# Side chains at the interface of a minibinder and a DUF1971 protein

The target is a bacterial DUF1971 domain-containing protein: MDRHDRPQPYASSPVFDQHNLPDALRREHRTKPGVWGVVRALDGHIRLCFSDGSPDQHVAPGAPGLLLPDQPHWVYPSEAFRMQVDFYDIAPDMKTISADIAS

The starting minibinder has 71 residues: QDEYFDEEREYDAYFFPAKSPEELVRFAEEIKRYLERKARERGKKLRLRIEIWRDDNKYYLFADYYFEDLQ

A model of the two together, with the target as the first chain:
Amino acid sequence: MDRHDRPQPYASSPVFDQHNLPDALRREHRTKPGVWGVVRALDGHIRLCFSDGSPDQHVAPGAPGLLLPDQPHWVYPSEAFRMQVDFYDIAPDMKTISADIAS
Amino acid sequence: QDEYFDEEREYDAYFFPAKSPEELVRFAEEIKRYLERKARERGKKLRLRIEIWRDDNKYYLFADYYFEDLQ
């Protein structure tokens, strides 16, 4: 572990909105093994849906979502939205992340 | 059109940033092999498109695919 006392993302996606979100992300997709995603809503709301039986996650400002490695999912965003995904190669600390975003 | 999504298509895509160009190439080869096997098991044709997004010094693999029914 590093000097930050918590896992850090190794990369972040571009900010996606209703105009630039690739169509394939509205359909089933996933990260590769060993890569987690944390989905942040900057505006609007996003429902994360899963085909593996996991319950939907309702992502909103202050309420990030979690994508497990190699977990098939798709996004069902509100009509207008802005979202960004942070990618981790170690399990993210969702409690700390949620607290930081909500502040 | 036949190449548009329908209910019999198995659709999946990969989206992640690569830590190196080498990792991106290796994973693209791995997923192509896996998807070709899946298509054969189902008696379908693989349609696969791989795109690389570059943002600053980061590379993102975007692999979009579906299994096409016999025309």

The site combines a hydrophobic patch, including target F16, L25 and F87, with a charged loop running from R27 to P33. The binder's first strand makes backbone hydrogen bonding contact with that loop, while its other strands and first helix meet the surrounding surface. Every structure and outcome here is computed, and none is measured.

## 1. Y60F

Problem: Binder Y60, on the third strand, lies against target S12 and S13 and hydrogen-bonds to the S12 backbone. What happens when Y60F removes its hydroxyl?

Solution: The substitution is predicted to be beneficial, and this mutant becomes the parent sequence. F60 contacts target S13, P14 and F87, suggesting that nonpolar packing is worth more here than the hydrogen bond.

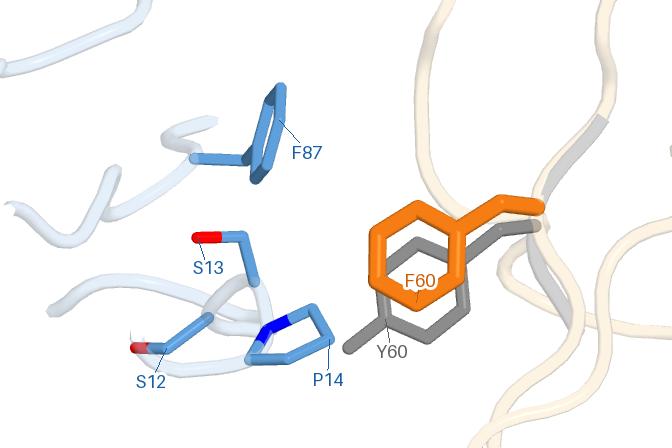
Y60F is shown with the old side chain gray, the new one orange, and target S12, S13, P14 and F87 blue. Here and below, any dashes link polar atoms that lie close in one sampled model; some don't hold up in repeat predictions, and the text doesn't count them.

## 2. W53S

Problem: On the second strand, binder W53 rests on target P22. How does the much smaller side chain of W53S fare?

Solution: It is predicted to be deleterious, so W53 stays. Serine makes no lasting target contact, probably because it cannot span the gap that the indole fills.

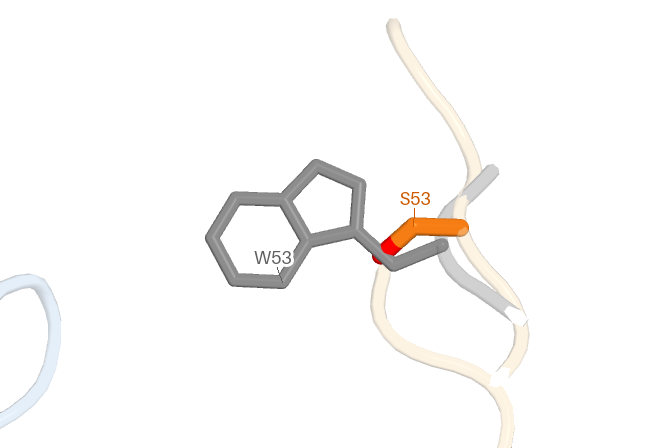
W53S is shown with the parent binder overlaid on the mutant's pose.

## 3. D12S

Problem: Binder D12, on the first strand, forms a salt bridge with target R30 but also lies near the acidic E28. What does removing its charge with D12S do?

Solution: The predicted effect is beneficial, and S12 joins the parent sequence. It hydrogen-bonds to both target E28 and R30. Relief from repulsion, together with these bonds, plausibly outweighs the lost salt bridge.

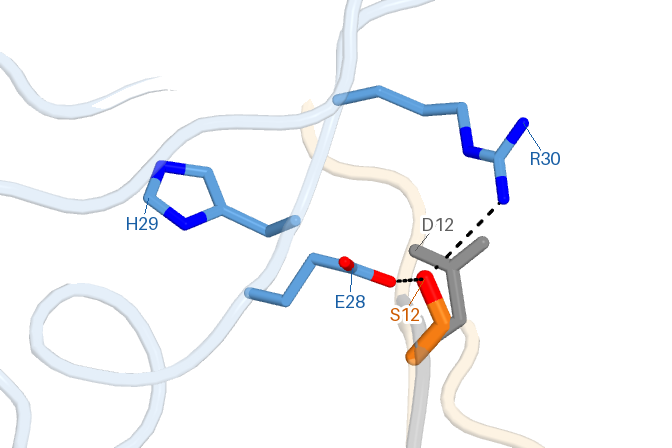
D12S appears beside target E28, H29 and R30.

## 4. F15N

Problem: Binder F15, on the first strand, sets its ring against target F16, L25 and F87 while its backbone pairs with R30. What follows from F15N?

Solution: This mutant is predicted to be strongly deleterious and is set aside. It cannot be placed reliably on the target, probably because a polar amide is a poor match for the hydrophobic patch.

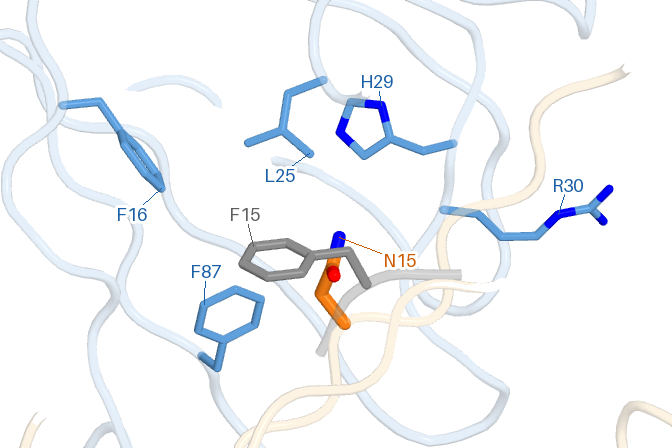
F15N is overlaid on the parent's pose, with target F16, L25, H29, R30 and F87.

## 5. Y65H

Problem: From the third strand, binder Y65 hydrogen-bonds to target R30. How does Y65H, with a different polar ring, compare?

Solution: Histidine is predicted to be strongly deleterious, and Y65 remains. H65 has no persistent target contact, and binder S12 loses its hydrogen bond to target E28. The shorter side chain may fail to reach the loop.

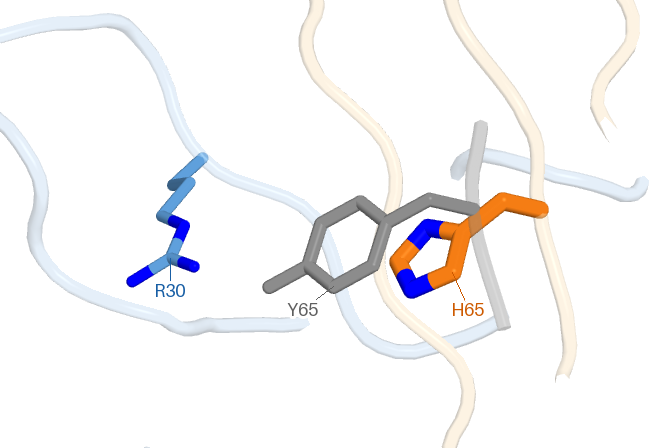
Y65H is drawn with target R30.

## 6. Y14D

Problem: Binder Y14, on the first strand, lies against target R30. What if Y14D offers that arginine a negative charge?

Solution: The exchange is predicted to be strongly deleterious, leaving the parent sequence unchanged. No dependable binding arrangement emerges. Aspartate lacks the ring's packing surface and is a poor strand former, and either could be responsible.

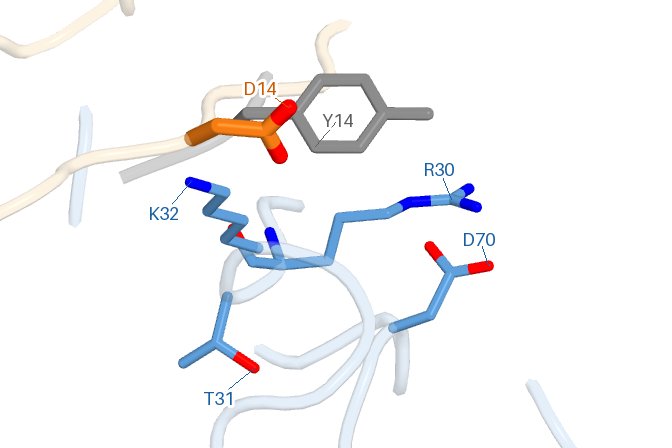
Y14D appears with target R30, T31, K32 and D70.

## 7. A13H

Problem: Binder A13 touches target H29, and its backbone pairs with those of E28 and R30. How does the first strand respond to A13H?

Solution: With a strongly deleterious effect predicted, this mutant is dropped. Its position on the target is uncertain, perhaps because a bulky ring crowds the closely paired backbones.

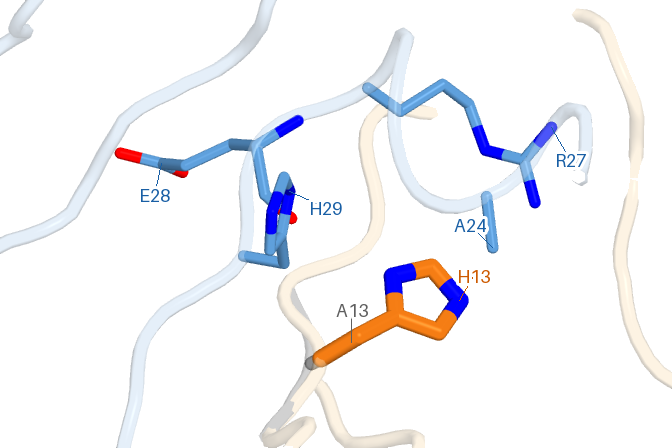
A13H is shown with target A24, R27, E28 and H29.

## 8. F27E

Problem: In the first helix, binder F27 leans on target K32. What comes of trading ring for carboxylate in F27E?

Solution: The trade is predicted to be beneficial and is carried forward. E27 forms a salt bridge with target K32, which likely suits the lysine better than packing alone. Binder Y14 also gains contacts with target T31 and D70, although binder A13 loses its backbone pairing with target E28.

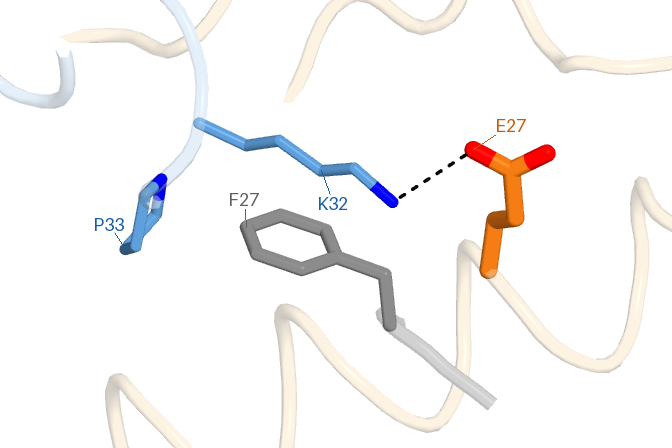
F27E appears beside target K32 and P33.

## 9. A13S

Problem: Binder A13 still touches target H29 and pairs with the R30 backbone. What does adding a hydroxyl through A13S do?

Solution: Serine is predicted to be beneficial and enters the parent sequence. It gives up the target H29 contact but pairs with the backbones of both E28 and R30. Binder Y11 and S12 gain hydrogen bonds to target R27 and the E28 backbone, respectively. Given the histidine result, this position seems to accept polarity provided the side chain stays small.

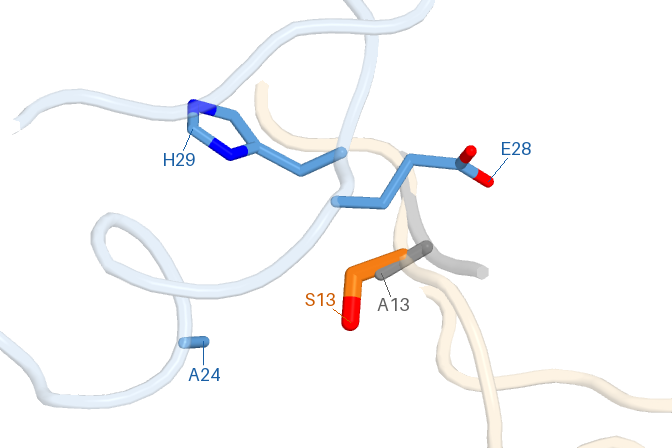
A13S is drawn with target A24, E28 and H29.

## 10. I31Q

Problem: Binder I31, in the first helix, only grazes target K32 and P33. What is the effect of I31Q?

Solution: Glutamine is predicted to be strongly deleterious, so I31 stays. The mutant has no reliable placement on the target. Such faint contacts do not explain this, though isoleucine may help hold the binder's helix against its own sheet.

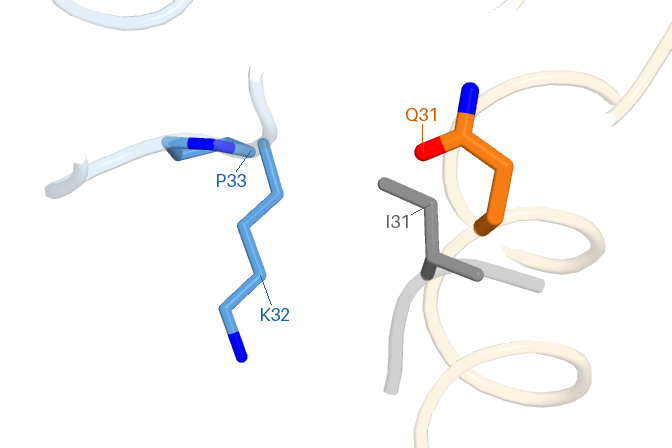
I31Q is shown with target K32 and P33.

## 11. D55V

Problem: Binder D55, on the second strand, touches target P14. Does the nonpolar side chain of D55V make a difference?

Solution: The substitution is predicted to be neutral, and the parent sequence keeps D55. Valine touches the same proline, suggesting that this contact does not depend on charge.

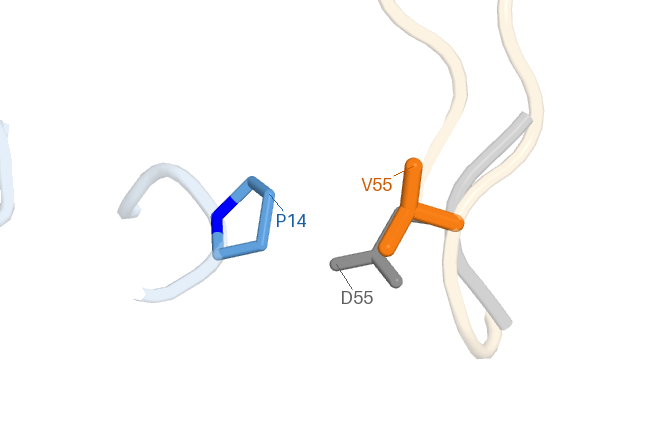
D55V appears beside target P14.

## 12. F16H

Problem: On the first strand, binder F16 rests against target K32. How does the more polar ring of F16H behave?

Solution: A strongly deleterious effect is predicted, and phenylalanine is retained. H16 still touches target K32, but binder P17 loses its packing and backbone hydrogen bond with target Y10, and binder S12 loses its bond to the target E28 backbone. Phenylalanine may therefore help seat the whole strand.

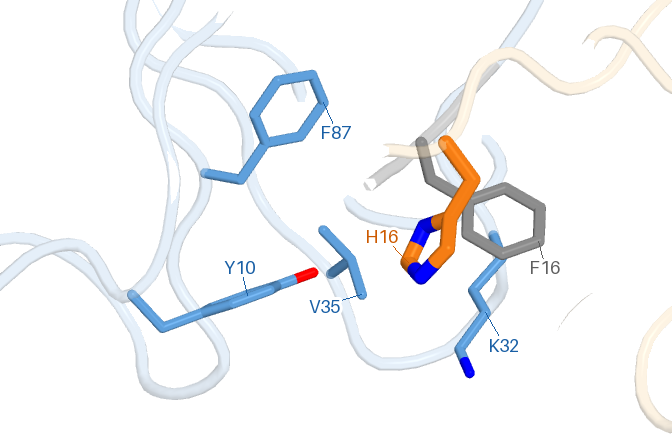
F16H is drawn with target Y10, K32, V35 and F87.

## 13. Y65E

Problem: In the current parent sequence, binder Y65 just brushes target R30. What happens when Y65E puts an acid there?

Solution: Glutamate is predicted to be strongly deleterious and is not kept. It makes no sustained target contact, and binder Y11 and S12 lose their hydrogen bonds to target R27 and E28. Since histidine also fares badly, tyrosine's large ring may support the sheet where it meets the target loop.

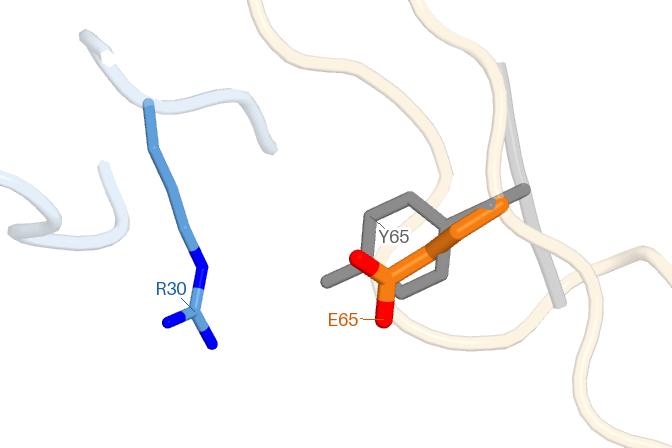
Y65E is shown with target R30.

## 14. F15S

Problem: Binder F15 now contacts target L25 and F87 and pairs with the R30 backbone. How does F15S compare?

Solution: This mutant is predicted to be strongly deleterious, so F15 remains. The backbone pairing survives, but the hydrophobic contacts vanish, and binder P17 and K19 lose touch with target Y10. As with asparagine, the likely cause is the missing nonpolar ring.

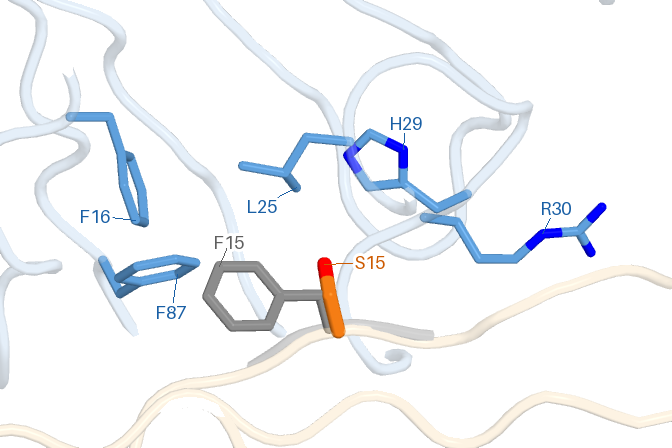
F15S appears with target F16, L25, H29, R30 and F87.

## 15. F62W

Problem: Binder F62, on the third strand, covers target P22, A24 and L25. What does the larger ring of F62W change?

Solution: The predicted effect is neutral, and F62 stays. Tryptophan meets the same residues, so phenylalanine probably covers this surface adequately already.

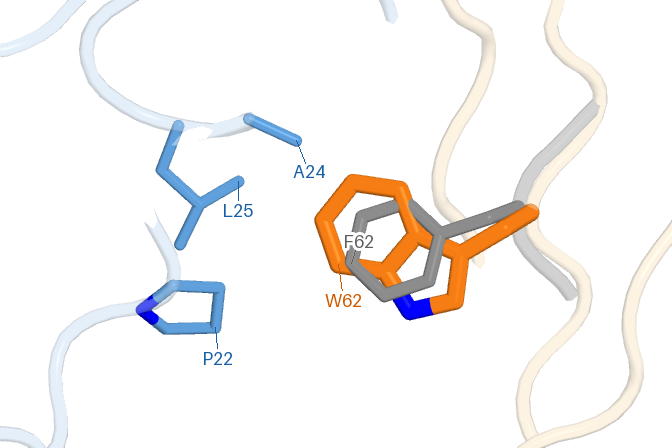
F62W is drawn with target P22, A24 and L25.

## 16. A18Y

Problem: Binder A18, in the loop after the first strand, makes only glancing contact with target Y10. What results from A18Y?

Solution: Tyrosine is predicted to be strongly deleterious, and A18 is retained. The mutant's binding arrangement is uncertain. The contacts offer little explanation, but a large ring might distort the binder's loop.

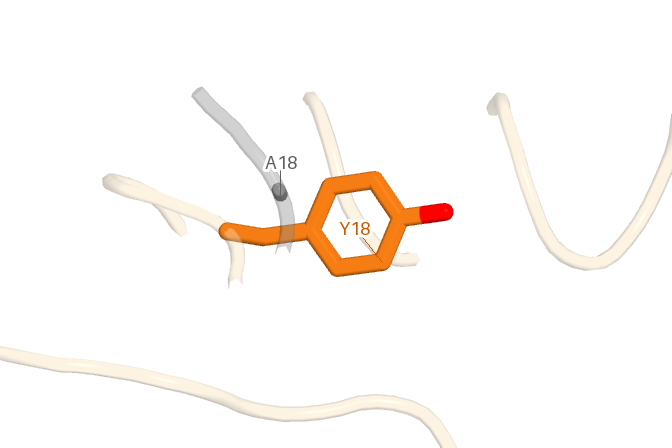
A18Y is shown in close-up.

## What this target wants

The best design combines D12S, A13S, F27E and Y60F: QDEYFDEEREYSSYFFPAKSPEELVREAEEIKRYLERKARERGKKLRLRIEIWRDDNKYFLFADYYFEDLQ

It is predicted to be far better than the starting design, and its interface is modelled with confidence.

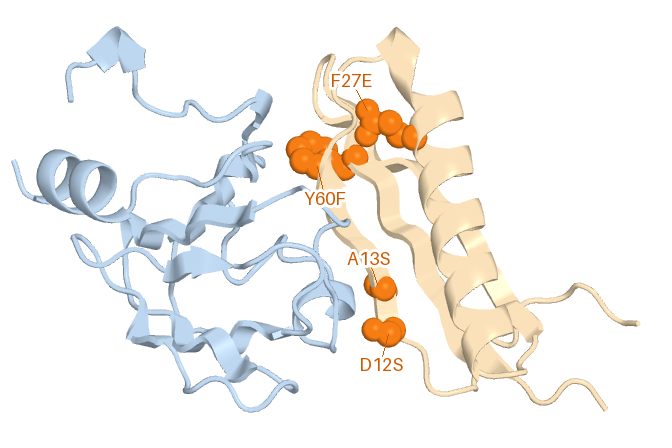
The whole final complex shows the target pale blue, the binder pale orange, and side chains that differ from the start as orange spheres.

The predictions favor a binder strand paired with the backbone of target E28 and R30, carrying small polar side chains at positions 12 and 13 and then the aromatic Y14, F15 and F16. Binder F15 meets target L25 and F87, while binder W53, F60 and F62 extend the nonpolar cover. Charge is favored where it finds a partner without a like-charged neighbor, as binder E27 does in target K32. Binder position 55 tolerates valine, and position 62 tryptophan.

The predictions disfavor bulk at binder positions 13 and 18, and smaller polar replacements for the rings at 14, 15, 16, 53 and 65, even acids placed near target R30. They also favor keeping binder I31, which, like A18 and Y65, appears to matter despite little contact with the target.